Mutating a nanobody against an Angiostrongylus MSP domain-containing protein

The target is an MSP domain-containing protein from Angiostrongylus.

Target sequence: MKVEPGIVNFSTAGGKLNVVLRNEVGARVAFKVKCSNNHEYGILPIYGFIKVSETASLEITRLPGKPKEDKMVILWEEAKASSTEAKDAFTNPTNVQSITVPLIQSSS

Starting nanobody, numbered sequentially along the chain: QVQLVESGGGLVQAGGSLRLSCAASESIFRNYDMGWFRQAPGPEREFVATIRRSDGSTYYRNSVKGRFTISRDNAKNTVYLQMNNMKPEDTAVYYCAANLSGELDDRNFVDYWGQGTQVTVSS

Co-folded model of the target and the binder:
């Protein structure tokens, strides 16, 4: 499972940026997203499936504000073929993996 | 739904002891780091203690070090918080927490919370 970009950089004006999740695992995956700063960041969607060899896009919105170092964590697991709700992969997990993506701000 | 089930809360006199328990499913217990947060009257839950699932290493809020001990029982899928030499400032609702791949003391990274158990320390 790959994440692009590996670091998300916002200006102090905030805005909207996308992060792409690429499923290279060879099976359908379920994902969950969490963030260190839910007051200044909104992330959509926070749950989903990614079919084999497909991608999902996360839209990350940051409010204008002072520079602060934060991070987003993406949990993922191979989904059972019968699964219809991505969140179920995390309520009864078998082998959950994680990726951490820094969320930084710089003046530009 | 994920259920973390706390028990053992109650009233204790200052200087006394109390043991909290948190039972989880085997899958949550195996895959998540487990810990405790507490909330006194005020806006935010504060970190108390956590125990890492991989090696059993423990981390404590400074104000409880030497008084509180977190431990785990793998056979029962249960985490314990032994609270000794309790003080009135320990009065709070105590929440069991499960966290995967985040700052162990950061409430924003908690994936699942218990419903809470009241602990009251009288002087």
């Amino acid at each position: 499972m790959k994440v692009e970009p590996g670091i998300v950089n916002f200006s102090t004006a905030g805005g909207k940026l996308n992060v792409v999740l690429r499923n290279e695992v060879g099976a359908r995956v379920a994902f969950k997203v969490k963030c260190s700063n839910n007051h200044e960041y909104g992330i959509l969607p926070i749950y989903g499936f990614i079919k084999v060899s497909e991608t999902a896009s996360l839209e990350i919105t940051r409010l204008p504000g002072k520079p602060k170092e934060d991070k987003m964590v993406i949990l993922w697991e191979e989904a059972k073929a019968s699964s219809t709700e991505a969140k179920d992969a995390f309520t009864n997990p078998t082998n959950v993996q994680s990726i951490t993506v820094p969320l930084i701000q710089s003046s530009s | 739904q994920v259920q973390l089930v706390e028990s053992g809360g109650g009233l204790v006199q200052a200087g006394g002891s109390l043991r909290l328990s948190c039972a989880a499913s085997e899958s949550i217990f195996r895959n998540y780091d487990m810990g405790w947060f507490r909330q006194a009257p005020g806006p935010e839950r504060e970190f108390v203690a956590t125990i890492r699932r991989s090696d059993g290493s423990t981390y404590y809020r400074n104000s409880v070090k030497g008084r509180f001990t977190i431990s785990r029982d793998n056979a029962k899928n249960t985490v314990y918080l032994q609270m000794n030499n309790m003080k009135p400032e320990d009065t709070a609702v105590y929440y069991c927490a499960a966290n995967l791949s985040g700052e162990l003391d950061d409430r924003n990274f908690v994936d699942y919370w218990g419903q809470g158990t009241q602990v009251t320390v009288s002087s």

All structures and outcomes here are computed, and none has been confirmed by experiment.

What does I28F+Y32E, in the nanobody's CDR1 loop, do to binding?

Prediction: Predicted affinity falls sharply, and the variant cannot be placed reliably on the target. In the starting design, Ile28 rests against target Pro93 and Tyr32 hydrogen-bonds to the backbone of target Phe90. Extra bulk or a new charge could disturb this patch.

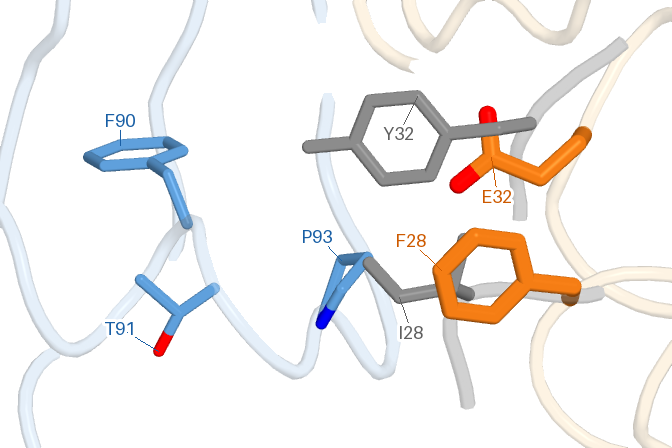
Y32E and I28F near target Phe90, Thr91 and Pro93, with old side chains gray, new ones orange and target residues blue. Only one of the repeated predictions is pictured each time, with dashes for its possible hydrogen bonds; the text follows the consensus of the predictions, so the two can differ.

How does S101D+D106N, in CDR3, compare with the starting design?

Prediction: It is a better predicted binder and becomes the current lead. Both original residues only graze the target, whereas Asp101 hydrogen-bonds to target Ser98 and Asn106 to the backbone of target Ser36. Together these seem to outweigh losing Ser27's hydrogen bond to target Asn92 and Glu103's salt bridge to target Lys71.

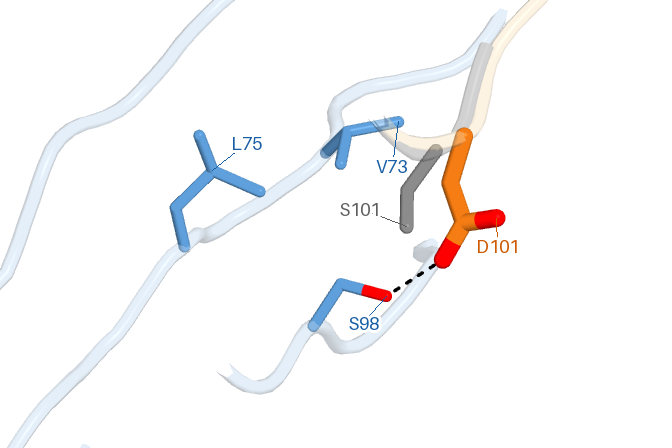
S101D with target Val73, Leu75 and Ser98.

What happens with L100Y in CDR3?

Prediction: The mutation is predicted to weaken binding and is dropped. Like leucine, Tyr100 bonds through its backbone to target Lys34 and lies against target Leu75 and Val96. It also reaches target Gln97 and Ser98 and hydrogen-bonds to the Val96 backbone. The contacts do not explain the decline.

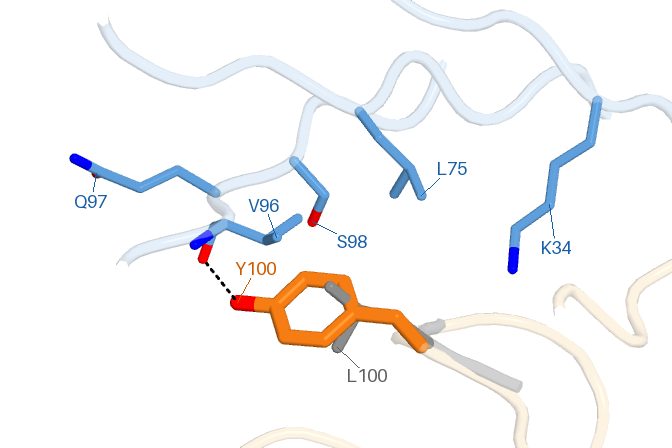
L100Y with target Lys34, Leu75 and Val96 to Ser98.

What follows from M34I+L104A, in CDR1 and CDR3?

Prediction: Predicted affinity rises, and both mutations join the current lead. Neither nanobody position touches the target consistently, before or after. An effect on loop shape is possible, but the contacts offer no explanation.

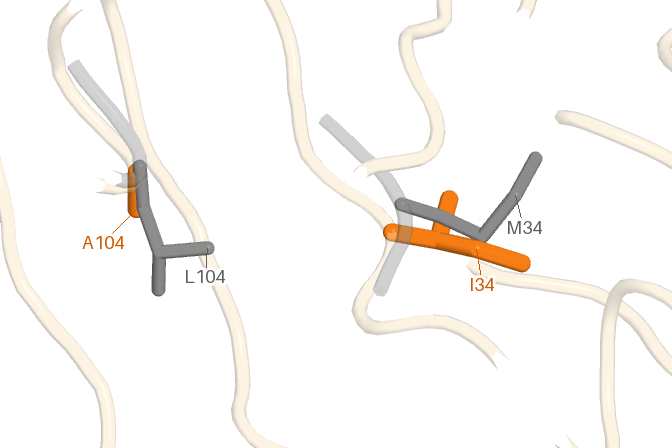
M34I and L104A, with no target residue close enough to draw.

How does D101S+F109D, in CDR3, fare?

Prediction: It is strongly deleterious in the model, with no dependable bound arrangement, so the current lead stays. The variant removes the aspartate that bonds to target Ser98 and the ring that covers target Lys34, Cys35, Ser36, Lys71 and Val73. A short, charged side chain probably cannot replace that ring, though either mutation may contribute.

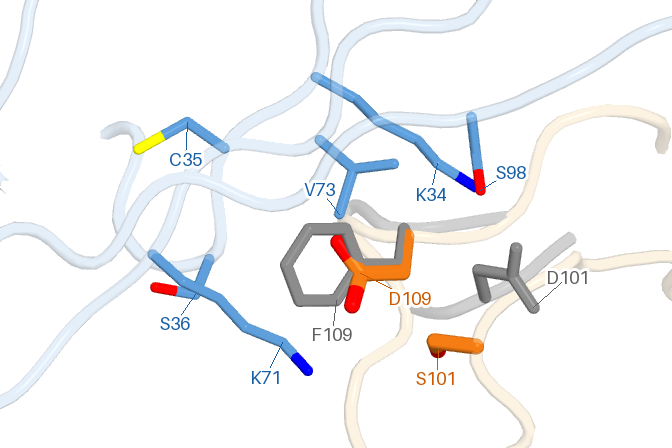
F109D and D101S overlaid on the earlier design's pose, with target Lys34 to Ser36, Lys71, Val73 and Ser98.

What is the effect of Y32P+L100E, in CDR1 and CDR3?

Prediction: This is a far poorer predicted binder, with uncertain placement, and it is discarded. In the current lead, Tyr32 only brushes the target, while Leu100 sits against target Leu75 and Val96. Proline may distort CDR1, and glutamate would bring a charge to a hydrophobic patch.

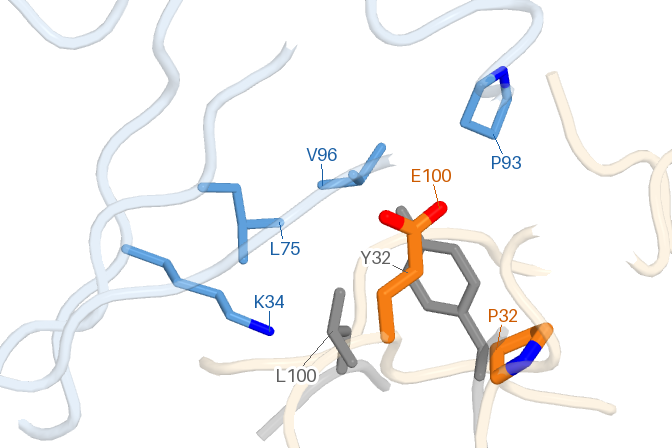
L100E and Y32P overlaid on the earlier design's pose, with target Lys34, Leu75, Pro93 and Val96.

How does binding respond to S27L+N106D, in CDR1 and CDR3?

Prediction: Predicted affinity falls steeply, and neither mutation is kept. Ser27 only skims target Pro93, and Leu27 gains contact with target Asn92. Asp106, however, loses asparagine's hydrogen bond to the backbone of target Ser36, plausibly because a carboxylate cannot donate one as an amide can.

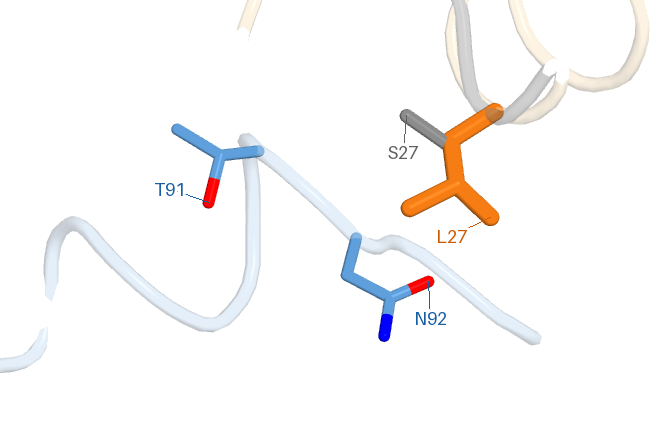
S27L with target Thr91 and Asn92, the old binder overlaid on the new pose.

What does N99M+F109H do in CDR3?

Prediction: The pair is predicted to weaken binding greatly, yields no reliable complex, and is set aside. Both original residues hydrogen-bond to target Lys34, Phe109 through its backbone. Methionine lacks Asn99's amide, and histidine is smaller and more polar than phenylalanine, so either could loosen the hold there.

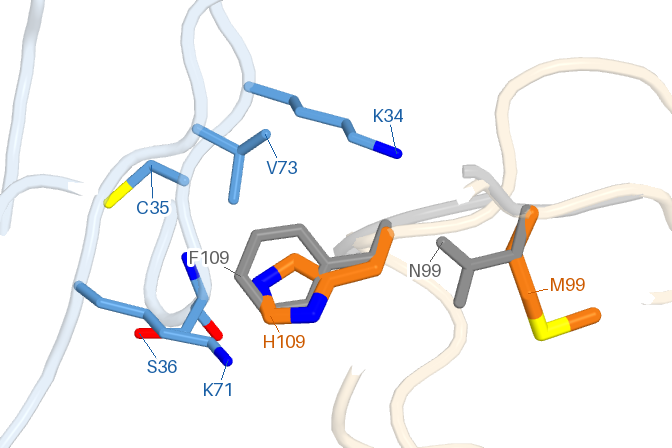
F109H and N99M overlaid on the earlier design's pose, with target Lys34 to Ser36, Lys71 and Val73.

What about S27L alone?

Prediction: It is a poorer predicted binder than the current lead, which stays. Leu27 lies against target Pro93 and Thr94, more contact than serine makes, so the contacts leave the loss unexplained. The larger fall with S27L+N106D suggests that Asp106 carries a cost of its own.

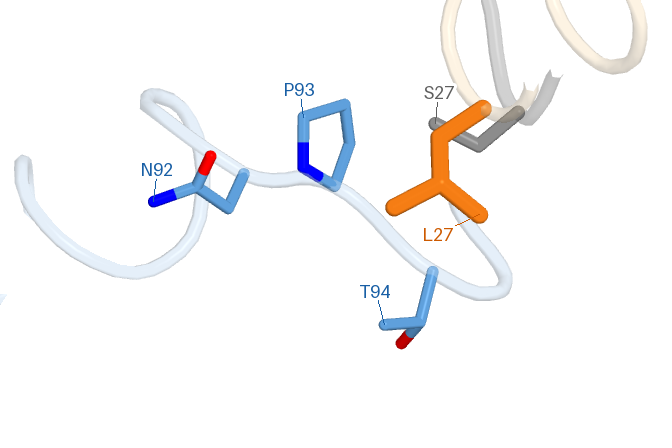
S27L with target Asn92, Pro93 and Thr94.

How does N106P, in CDR3, compare?

Prediction: It is predicted to be strongly deleterious and is not kept. Pro106 loses the bond to the backbone of target Ser36, and Asp101 no longer presses against target Ser98. Proline cannot donate a hydrogen bond, and its rigidity may also reshape the loop.

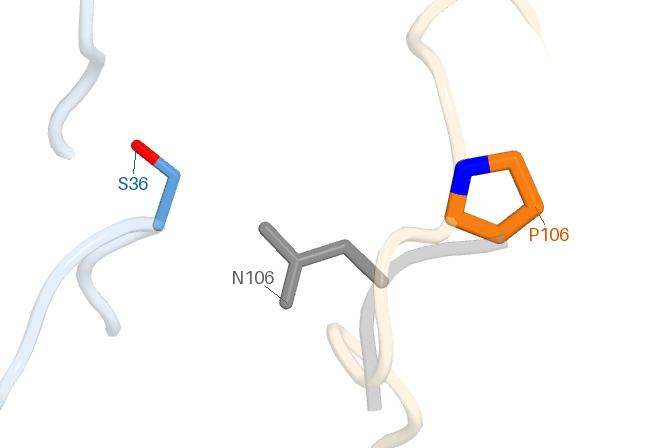
N106P with target Ser36.

What comes of D101V+R107P in CDR3?

Prediction: Predicted affinity falls, leaving the current lead in place. Val101 trades the hydrogen bond to target Ser98 for contact with target Leu75 and a backbone bond to target Lys34. Leu100 loses its own bond to that lysine, and Tyr112 its bond to target Phe90. Position 107 has no lasting contact either way, but the pair may shift the loop.

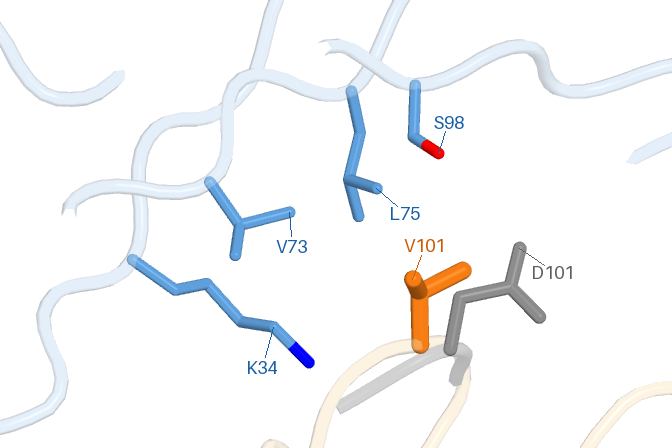
D101V with target Lys34, Val73, Leu75 and Ser98, the old binder overlaid on the new pose.

What does Y32F+G102N, in CDR1 and CDR3, change?

Prediction: The variant is predicted to weaken binding and is dropped. Phe32 settles against target Leu75, Pro93 and Val96, which tyrosine only brushes. However, Asn102 loses glycine's light touch on target Lys34, and Asn99 and Leu100 both lose their hydrogen bonds to it. Those bonds may matter more than the added packing.

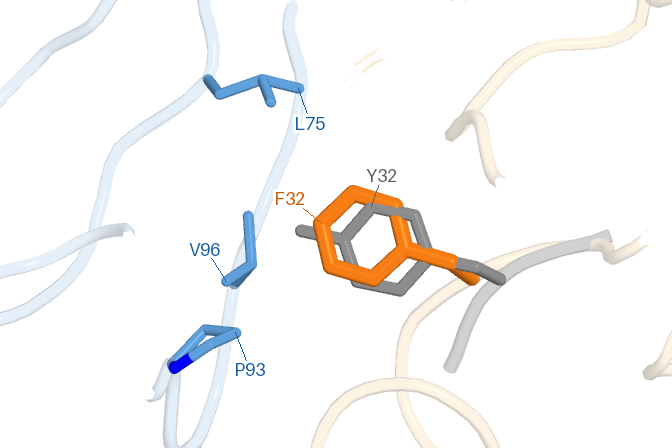
Y32F with target Leu75, Pro93 and Val96.

How does F109Q, in CDR3, affect binding?

Prediction: Predicted affinity falls a long way, so Phe109 stays. Gln109 keeps the backbone hydrogen bond to target Lys34 but loses all the packing against target Lys34, Cys35, Ser36, Lys71 and Val73. This single mutation points to the ring as a major contributor, probably because it covers valine and the hydrocarbon stems of the lysines.

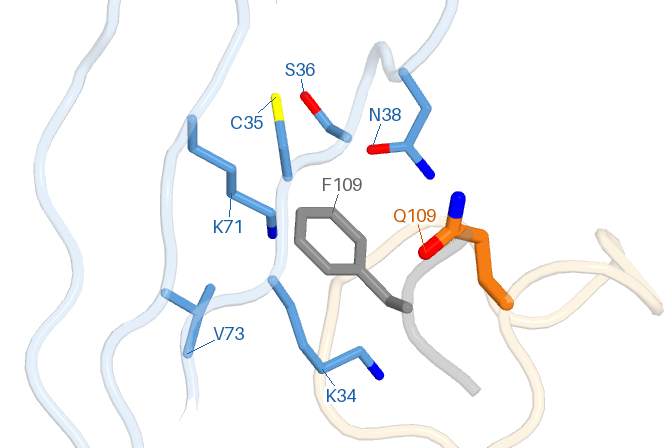
F109Q with target Lys34 to Ser36, Asn38, Lys71 and Val73.

Where does I28M+F109T, in CDR1 and CDR3, stand?

Prediction: It is a much poorer predicted binder and is discarded. Met28 gives up isoleucine's contact with target Pro93 and only grazes target Phe90 and Thr91. Thr109 retains the backbone bond to target Lys34 but packs against target Ser36 alone. Both losses may count.

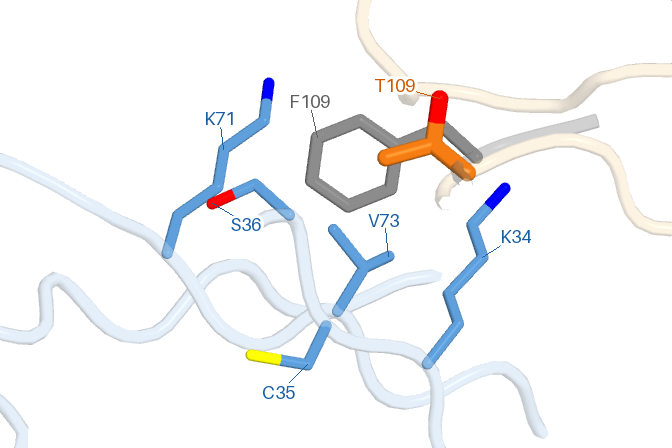
F109T with target Lys34 to Ser36, Lys71 and Val73.

What is the result of Y112F in CDR3?

Prediction: The mutation is predicted to be beneficial and enters the current lead. Tyr112 hydrogen-bonds to the backbone of target Phe90, whereas Phe112, lacking the hydroxyl, nestles against target Phe90 and Thr91. This helical patch appears to favor nonpolar contact from this position.

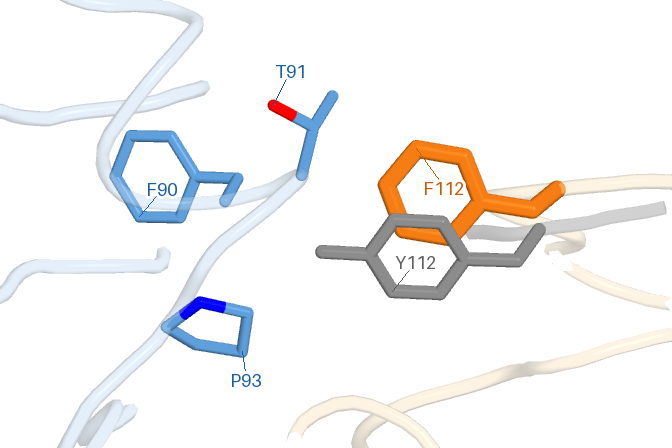
Y112F with target Phe90, Thr91 and Pro93.

How does S27W+N31V, in CDR1, perform?

Prediction: Predicted affinity falls sharply, and the current lead stays. Trp27 extends serine's contact with target Pro93 to Thr91 and Asn92. Val31 loses asparagine's contact with that proline and its hydrogen bonds to the backbone of target Thr94 and Val96. Nanobody Ile28, Arg30 and Phe112 also lose contacts, suggesting that the pair unsettles this whole region.

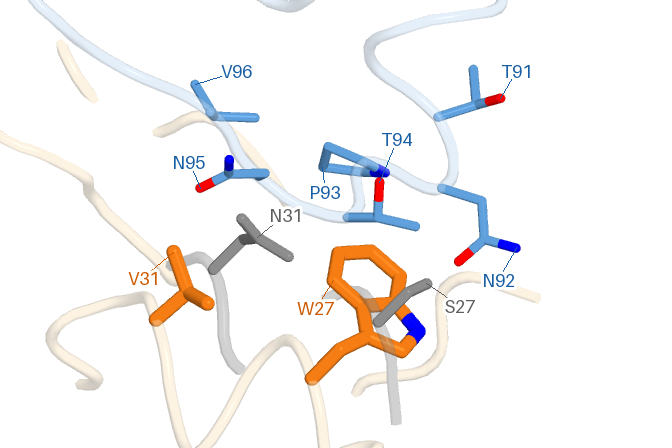
S27W and N31V with target Thr91 to Val96.

What happens with N31L+N108R, in CDR1 and CDR3?

Prediction: The pair is predicted to weaken binding substantially and is dropped. Leu31 only skims target Thr94 to Val96, and Arg108 meets target Asn38 instead of bonding to the target's Ser36 backbone. Phe112 gains contact with target Pro93, but Ser27 loses it, and Tyr32 loses a bond to target Phe90. Both asparagines probably suit the exposed target backbone better than their replacements.

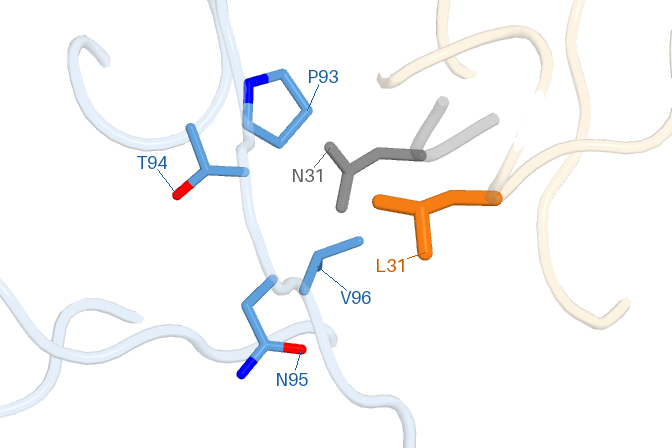
N31L with target Pro93 to Val96.

What does N106S do in CDR3?

Prediction: It gives a poorer predicted binder, so Asn106 remains. Ser106 makes no persistent contact, probably being too short to reach the backbone of target Ser36. Ser27 regains its hydrogen bond to target Asn92, apparently without making up the difference.

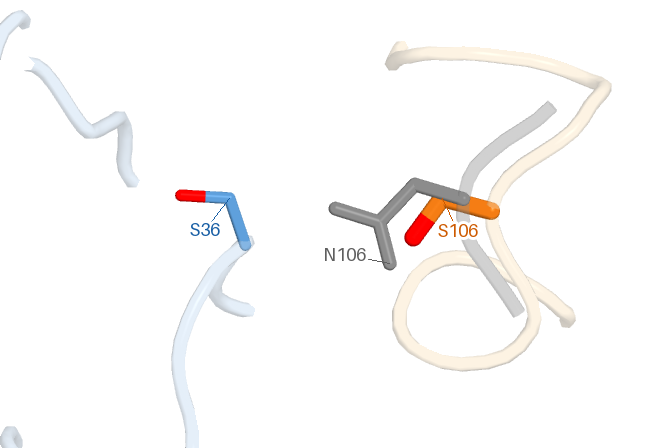
N106S with target Ser36.

How does L100E fare alone?

Prediction: Predicted affinity falls steeply, no trustworthy complex emerges, and the mutation is not kept. Leu100 lies against target Leu75 and Val96, where burying a carboxylate is likely costly despite target Lys34 nearby. This mutation could by itself account for the result with Y32P+L100E.

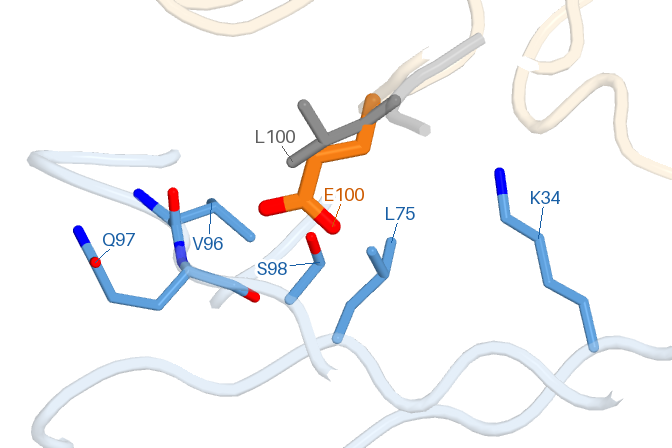
L100E overlaid on the earlier design's pose, with target Lys34, Leu75 and Val96 to Ser98.

The best design overall carries M34I+S101D+L104A+D106N+Y112F. It is a far better predicted binder than the starting nanobody, and its interface is modelled with confidence.

Final sequence: QVQLVESGGGLVQAGGSLRLSCAASESIFRNYDIGWFRQAPGPEREFVATIRRSDGSTYYRNSVKGRFTISRDNAKNTVYLQMNNMKPEDTAVYYCAANLDGEADNRNFVDFWGQGTQVTVSS

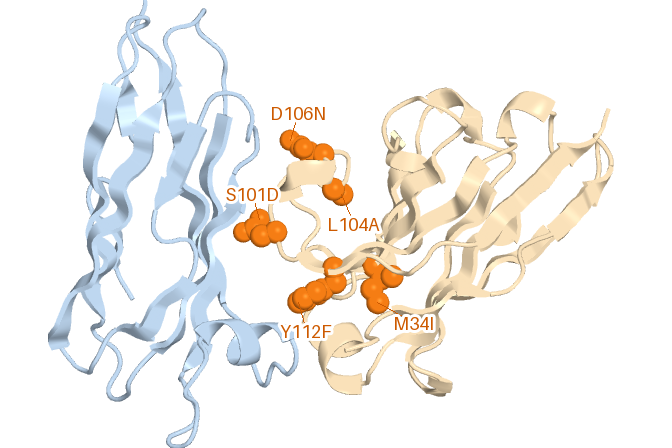
The whole final complex, target pale blue and binder pale orange, with side chains that differ from the start as orange spheres.

On the target's strands, the predictions favor hydrophobic side chains surrounded by polar partners. Nanobody Phe109 covers target Lys34 to Ser36, Lys71 and Val73, and Leu100 meets target Leu75 and nearby Val96. Target Lys34 takes hydrogen bonds from nanobody Asn99 and the backbone at 100 and 109. Nanobody Asp111, never varied, forms salt bridges with target Lys32 and Lys34, and Asp101 bonds to target Ser98.

Along the target's loops, the predictions favor amides that reach backbone: nanobody Asn106 and Asn108 for target Ser36, and Asn31 for target Thr94 and Val96, although only Asn106 is tested alone. They also favor phenylalanine at nanobody position 112 against target Phe90 and Thr91, and are consistent with keeping Ile28 beside target Pro93.

The predictions argue against smaller or polar residues at nanobody position 109, glutamate or tyrosine at 100, aspartate, proline or serine at 106, and bulk at 27. Added contact alone, as with L100Y and S27L, does not ensure higher predicted affinity.